# Nanobody swaps against a DUF2283 protein

The target is a DUF2283 domain-containing protein from Rhodoferax sp., possibly one domain of it. Its site consists mainly of strands, with adjoining loops.

Target: MNIAYDKATDSLYIHLGDCASVASDEVTDGVVLDFDASGTLVGLDVQQAGQRVDVNNLAVQSNYAEQDDILHLRMSDKPITREVSRDWNTHIGYAADGTIVEIVLLDAKRMHRSRMVSGSHHA

Starting nanobody: EVQLVESGGGLVQPGGSLRLSCAASGRTFSIYAMGWFRQAPGKGRELVASIFWRFGNTYYPDSVEGRFTISRDNAKRMVYLQMNSLRAEDTAVYYCAALVKFPGEPLRQYWGQGTQVTVSS

Backbone model:
Amino acid sequence: MNIAYDKATDSLYIHLGDCASVASDEVTDGVVLDFDASGTLVGLDVQQAGQRVDVNNLAVQSNYAEQDDILHLRMSDKPITREVSRDWNTHIGYAADGTIVEIVLLDAKRMHRSRMVSGSHHA
Amino acid sequence: EVQLVESGGGLVQPGGSLRLSCAASGRTFSIYAMGWFRQAPGKGRELVASIFWRFGNTYYPDSVEGRFTISRDNAKRMVYLQMNSLRAEDTAVYYCAALVKFPGEPLRQYWGQGTQVTVSS
């Protein structure tokens, strides 16, 4: 797992797999999952990351539970005060100031999104 | 190990109601989330309700919104599904699911064996 922050675009990218991305799905505002041709999760993009994570003290802790294909990312030590789930497979916990504290993904390496969400815009 | 046991399924007429229950038992664990899924013959398994344990956040797909209600009893480690205004298309096997955390271990997912719900006149 490799983490890259691009200051010019304010984008935080978490590399989870080696294959090229061919499909994407925005699971909540500013959080995009990238998938390869097999439907395997290969990356996670946090857009406008300065508003969503502490880019100056970035520490991402990851735990992947191979038996159940569950990826648990912890991005902050702040208390969680709000949670968002799009479905059973995606959970995001937020601190009071709006920063992302944790992301939990089920079926993380076998997750398949058969359609891209075209026209989904953060504006 | 965690065991999930569903109950409350049965035969009901259209427009009727049923209440499903699911009990979680086993060695020491904490619950992260519980949910109800259903699978009709020839179809894939679909989520119909979930509840996350920290704040009690719930989720429902459009097909059941306003008709189904998930609730929990933290002390008994139980989750319930109240199903109202039932339709023939709600006929399925209903499965309980749980995301749990054992001390010092990653999150784990468990499934019940299912309970049949049949809606027919």

Structures and binding effects all come from computation, without experimental measurement. Numbering runs sequentially along each chain, with no antibody scheme. Swaps always concern the binder, and the parent sequence is the best design so far.

## F55Y, L107V

Problem: What follows from adding a hydroxyl in CDR2 and shortening a CDR3 leucine?

Solution: A large predicted loss. In the parent, F55 lies against target I80 through E83, and L107 against target I70 and V104. The variant cannot be placed reliably, so contacts offer no explanation.

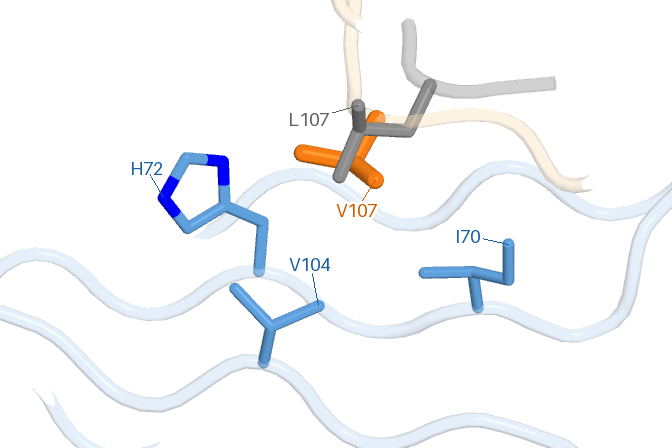
L107V near target I70, H72 and V104, with the old side chain gray, the new orange and target residues blue. Dashes in these pictures mark polar contacts in a single prediction; the description keeps to bonds found in a majority of the models.

## F52L, N57S, P106G

Problem: How do smaller residues fare at two CDR2 positions and one in CDR3?

Solution: The design ranks better, and all three swaps carry forward. L52 keeps the ring's contacts with target S85 and H91 and adds E83 and V84, perhaps fitting the strand more closely. S57 preserves a hydrogen bond to the target E83 backbone, while G106 gives up proline's packing on target N63 and A65. No swap can be credited individually.

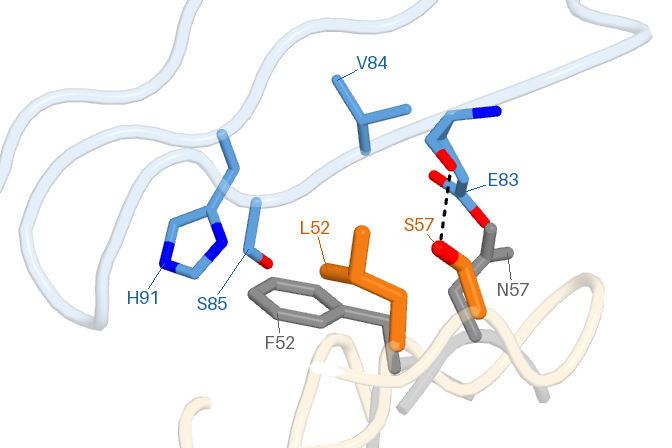
F52L and N57S beside target E83, V84, S85 and H91.

## G106D, L107D

Problem: What do neighboring aspartates do in CDR3?

Solution: The predicted effect is negative. D106 meets target A65 and D107 hydrogen-bonds to target H72, but packing on target I70 and V104 disappears. These nonpolar residues probably prefer a hydrophobic partner.

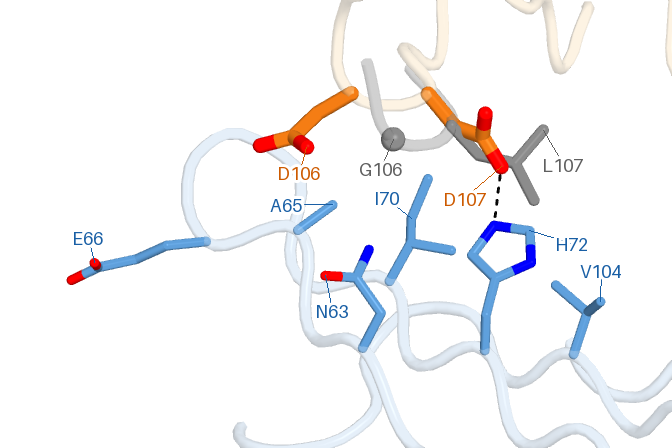
L107D and G106D near target A65, I70, H72 and V104.

## Y32G, A33P, R54E

Problem: What happens with glycine and proline in CDR1 and a charge reversal in CDR2?

Solution: The modelled interaction gets much weaker. Glycine forfeits Y32's packing on target H91 and V104 and its hydrogen bond to target E102, although P33 still meets target W88. E54 loses contact with target I80 and brings negative charge near target E83, a possible further cost.

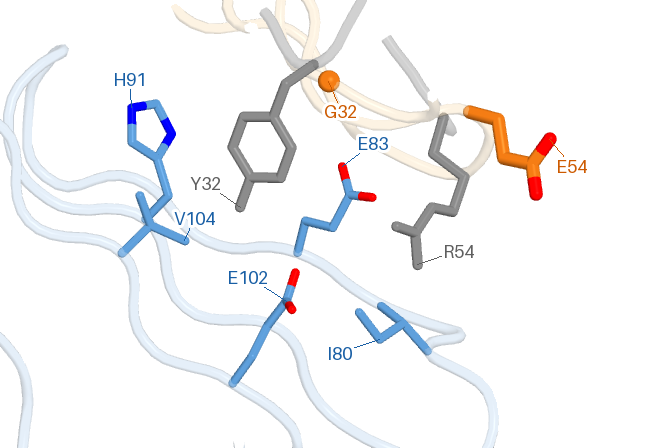
R54E and Y32G near target I80, E83, H91, E102 and V104.

## M34W, F55D, L107N

Problem: How does a bulkier CDR1 residue combine with polar swaps in CDR2 and CDR3?

Solution: It ranks far worse. The binder shifts, and D55 only grazes target E83 where phenylalanine covered the strand. Lost packing and charge repulsion may both contribute. N107 still contacts target I70 and V104, and position 34 remains marginal to target W88.

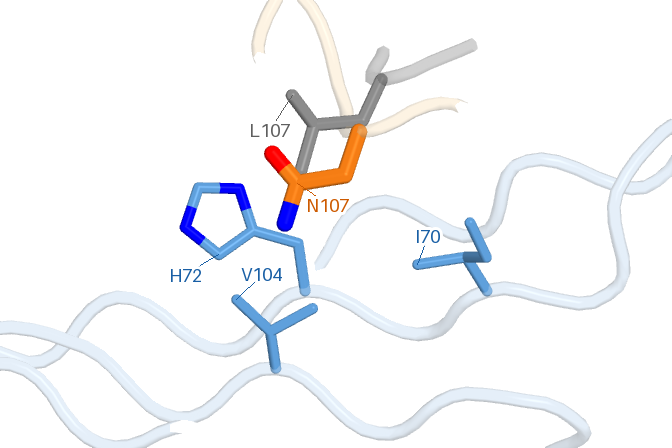
L107N beside target I70, H72 and V104.

## Y32V, G35V

Problem: What is the effect of two valines in CDR1?

Solution: The design is predicted to bind far worse. No dependable binding arrangement emerges. Valine lacks the reach and hydroxyl that Y32 offers target E102, and could crowd position 35 near target W88, but both explanations are conjecture.

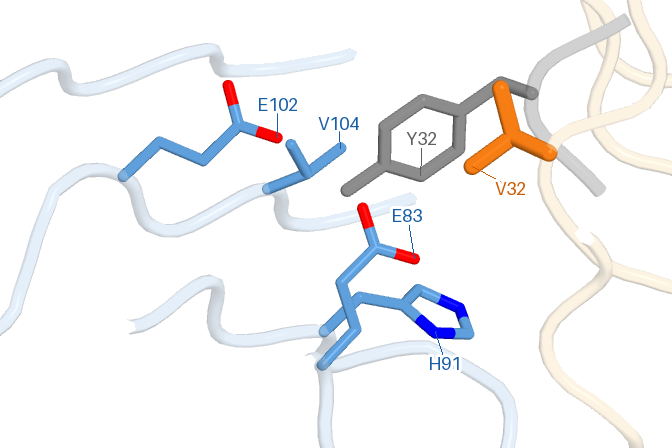
Y32V near target E83, H91, E102 and V104.

## F55H, L107Y

Problem: How do polar rings perform in CDR2 and CDR3?

Solution: They bring a predicted loss. H55 trades strand packing for a hydrogen bond to the target T81 backbone. Y107 leaves target I70, reaches H72 and bonds to E102, while the binder shifts and Y32 loses its own bond to that glutamate. The new bonds apparently do not compensate.

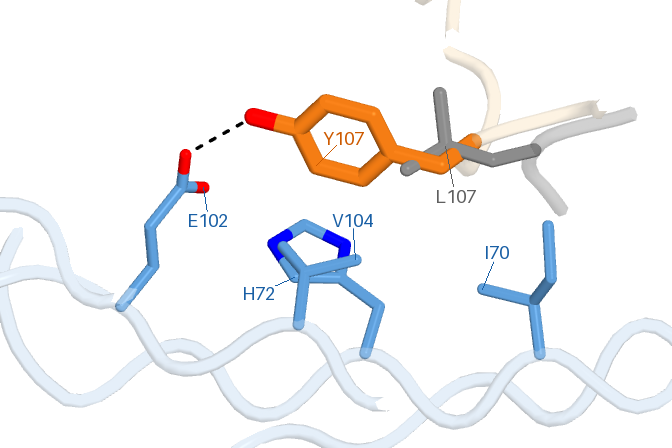
L107Y near target I70, H72, E102 and V104.

## A33M, F55K

Problem: What do long, flexible side chains do in CDR1 and CDR2?

Solution: The predicted effect is strongly negative. The model finds no trustworthy placement. Methionine might crowd target W88 where alanine fits, and lysine lacks F55's flat packing face, but the cause remains unresolved.

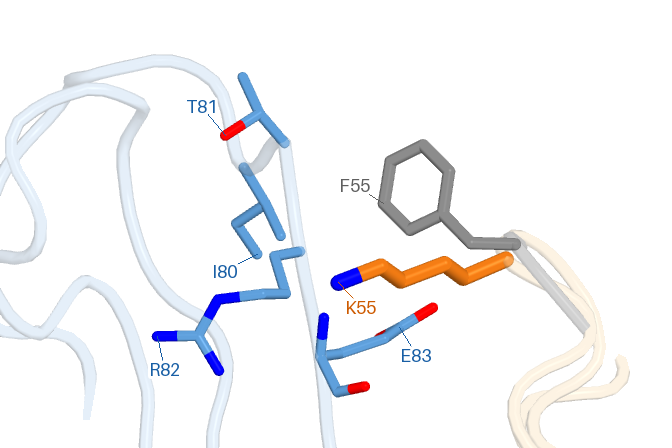
F55K, laid onto the parent's pose, beside target I80, T81, R82 and E83.

## L52I, R54P, S57G

Problem: How does CDR2 respond to isoleucine, proline and glycine together?

Solution: The design ranks far worse. I52 keeps target E83 and H91 but loses V84 and S85. Both P54 and G57 lose hydrogen bonds involving target E83. Proline cannot donate a backbone hydrogen bond and glycine has no hydroxyl, so the loop plausibly loosens from the strand.

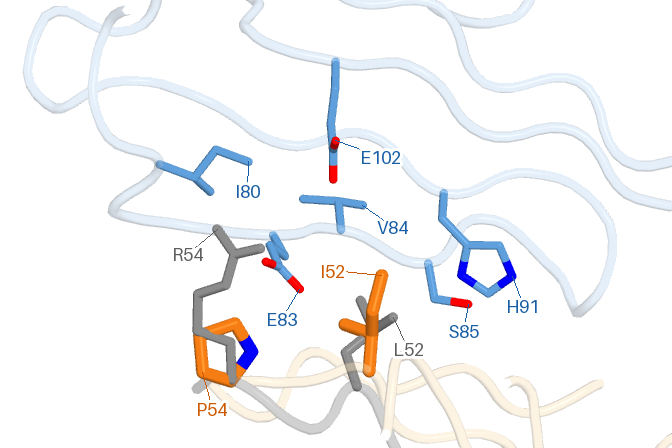
L52I and R54P near target I80, E83, V84, S85 and H91.

## Y32R, R54N

Problem: What if CDR1 gains an arginine while CDR2 loses one?

Solution: The modelled interaction gets weaker. R32 forms salt bridges with target E83 and E102 but lacks tyrosine's packing on H91 and V104. N54 scarcely reaches target E83, and S57 loses its bond there. Charge pairing may be a poor substitute for the ring.

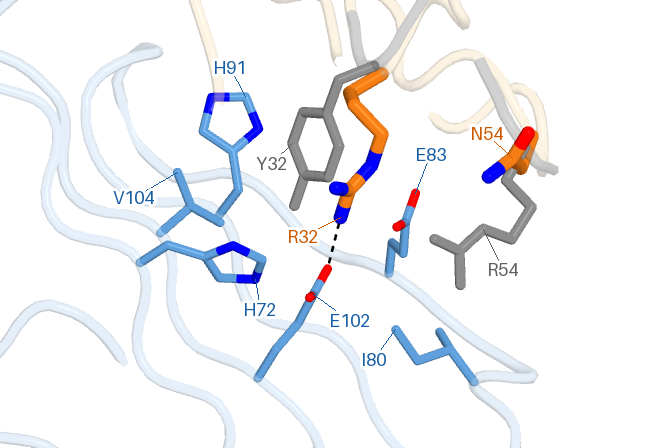
Y32R and R54N near target E83, H91, E102 and V104.

## Y59L, A97R, R108A

Problem: What follows from a CDR2 leucine plus relocating a CDR3 arginine?

Solution: A predicted loss. L59 keeps target D87 but loses R86, and R97 still meets target W88. A108 gives up a salt bridge to target D68 and a hydrogen bond to Q67, and Q109 loses its backbone bond to that aspartate. This loosened CDR3 anchor is a plausible cause.

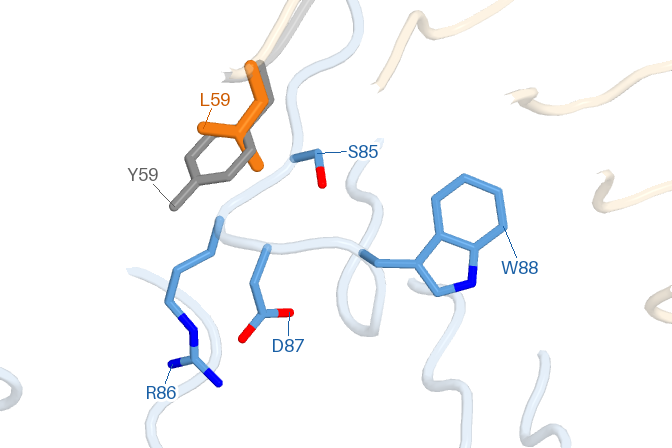
Y59L beside target S85, R86, D87 and W88.

## R54L, G106P

Problem: How does a CDR2 leucine fare alongside the original CDR3 proline?

Solution: The design is predicted to bind worse. L54 retains the backbone bond to target E83 but leaves I80, while P106 packs against target A65. These modest changes do not clearly explain the result.

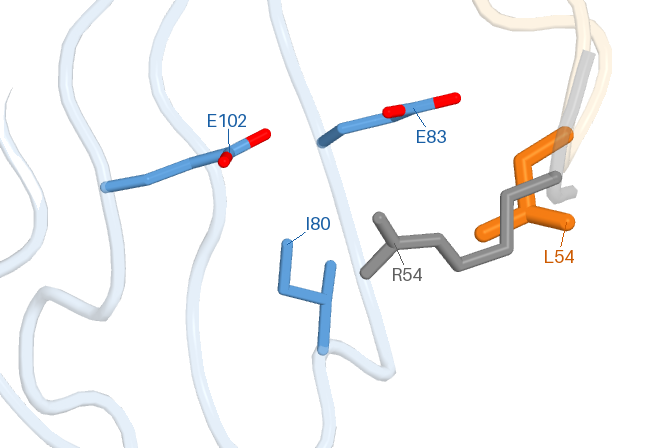
R54L near target I80, E83 and E102.

## R54N, Y59L

Problem: What happens when these two CDR2 swaps are paired?

Solution: The predicted effect is positive, and both join the parent sequence. Contacts do not explain it: N54 loses target I80 and the bond to E83, and L59 keeps only target D87. Each swap appeared in an earlier losing design, so a group's outcome need not describe its members.

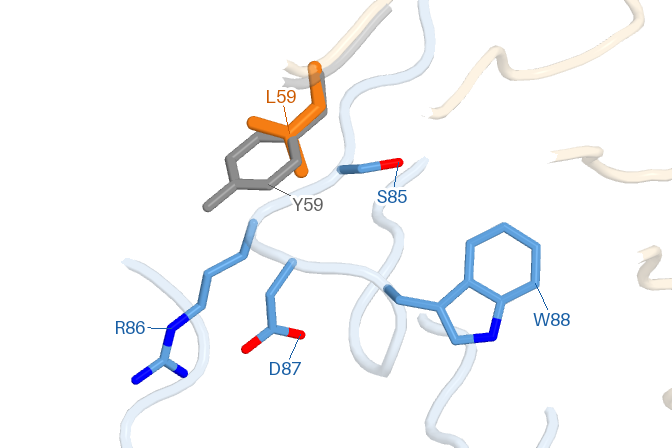
Y59L near target S85, R86, D87 and W88.

## G106L, L107F

Problem: What do larger hydrophobic residues do in CDR3?

Solution: They give a predicted gain, and both are kept. F107 retains target I70 and V104 and adds H72, which binder E105 now also contacts. Binder L106 only brushes target A65. Broader ring packing is a plausible reason, though neither swap is tested alone.

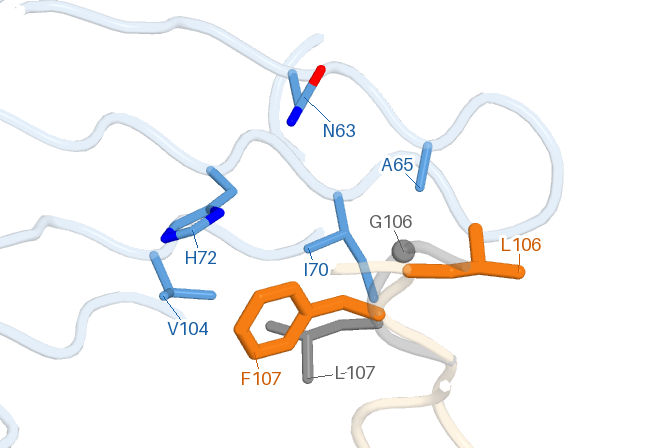
L107F and G106L near target A65, I70, H72 and V104.

## L59I, F107L, R108K

Problem: How do three conservative swaps across CDR2 and CDR3 perform?

Solution: The design ranks far worse. I59 adds target S85 and R86, but L107 keeps only target V104, and K108 loses the salt bridge to target D68. The CDR3 losses probably outweigh the added contacts.

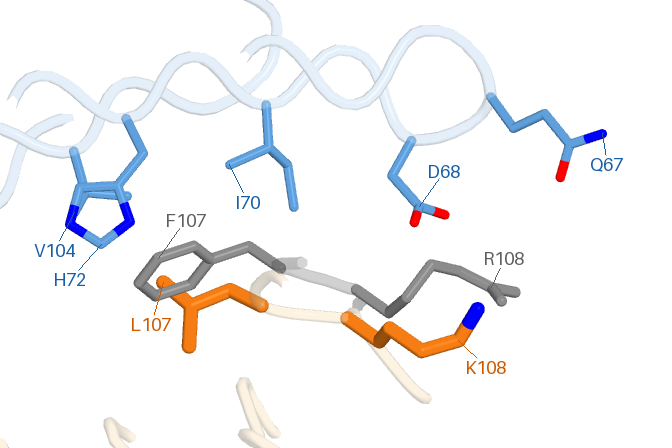
F107L and R108K near target Q67, D68, I70, H72 and V104.

## What this target wants

The best design carries F52L, R54N, N57S, Y59L, P106L and L107F. It ranks far better than the start, with a confidently modelled interface.

Final nanobody: EVQLVESGGGLVQPGGSLRLSCAASGRTFSIYAMGWFRQAPGKGRELVASILWNFGSTLYPDSVEGRFTISRDNAKRMVYLQMNSLRAEDTAVYYCAALVKFPGELFRQYWGQGTQVTVSS

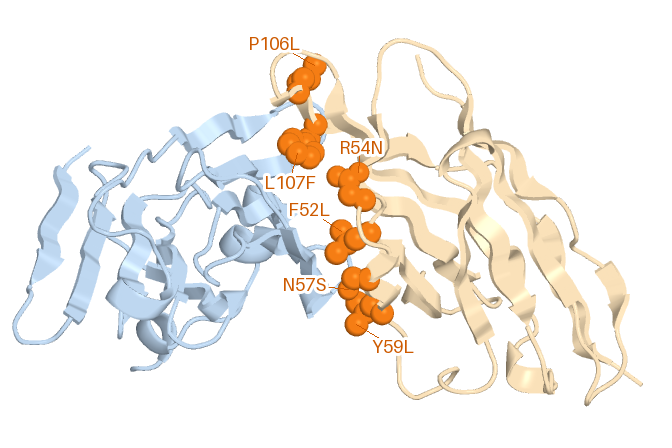
The final complex, target pale blue and binder pale orange, with changed side chains as orange spheres.

The predictions favor hydrophobic packing supported by a few polar anchors. Target W88 is surrounded by binder A33, F37, L47, S50, A97 and L99. The target stretch from I80 to S85 suits the binder's aromatic F55, aliphatic L52 and hydrogen-bonding S57. Binder Y32 supplies a ring for target H91 and V104 and a hydroxyl for E102. Binder F107 covers target I70, H72 and V104, while R108 and Q109 hold target D68.

The predictions disfavor replacing Y32, F55 or R108, putting polar residues at 107, and enlarging the alanines beside target W88. Because every swap comes with others, these preferences remain inferences.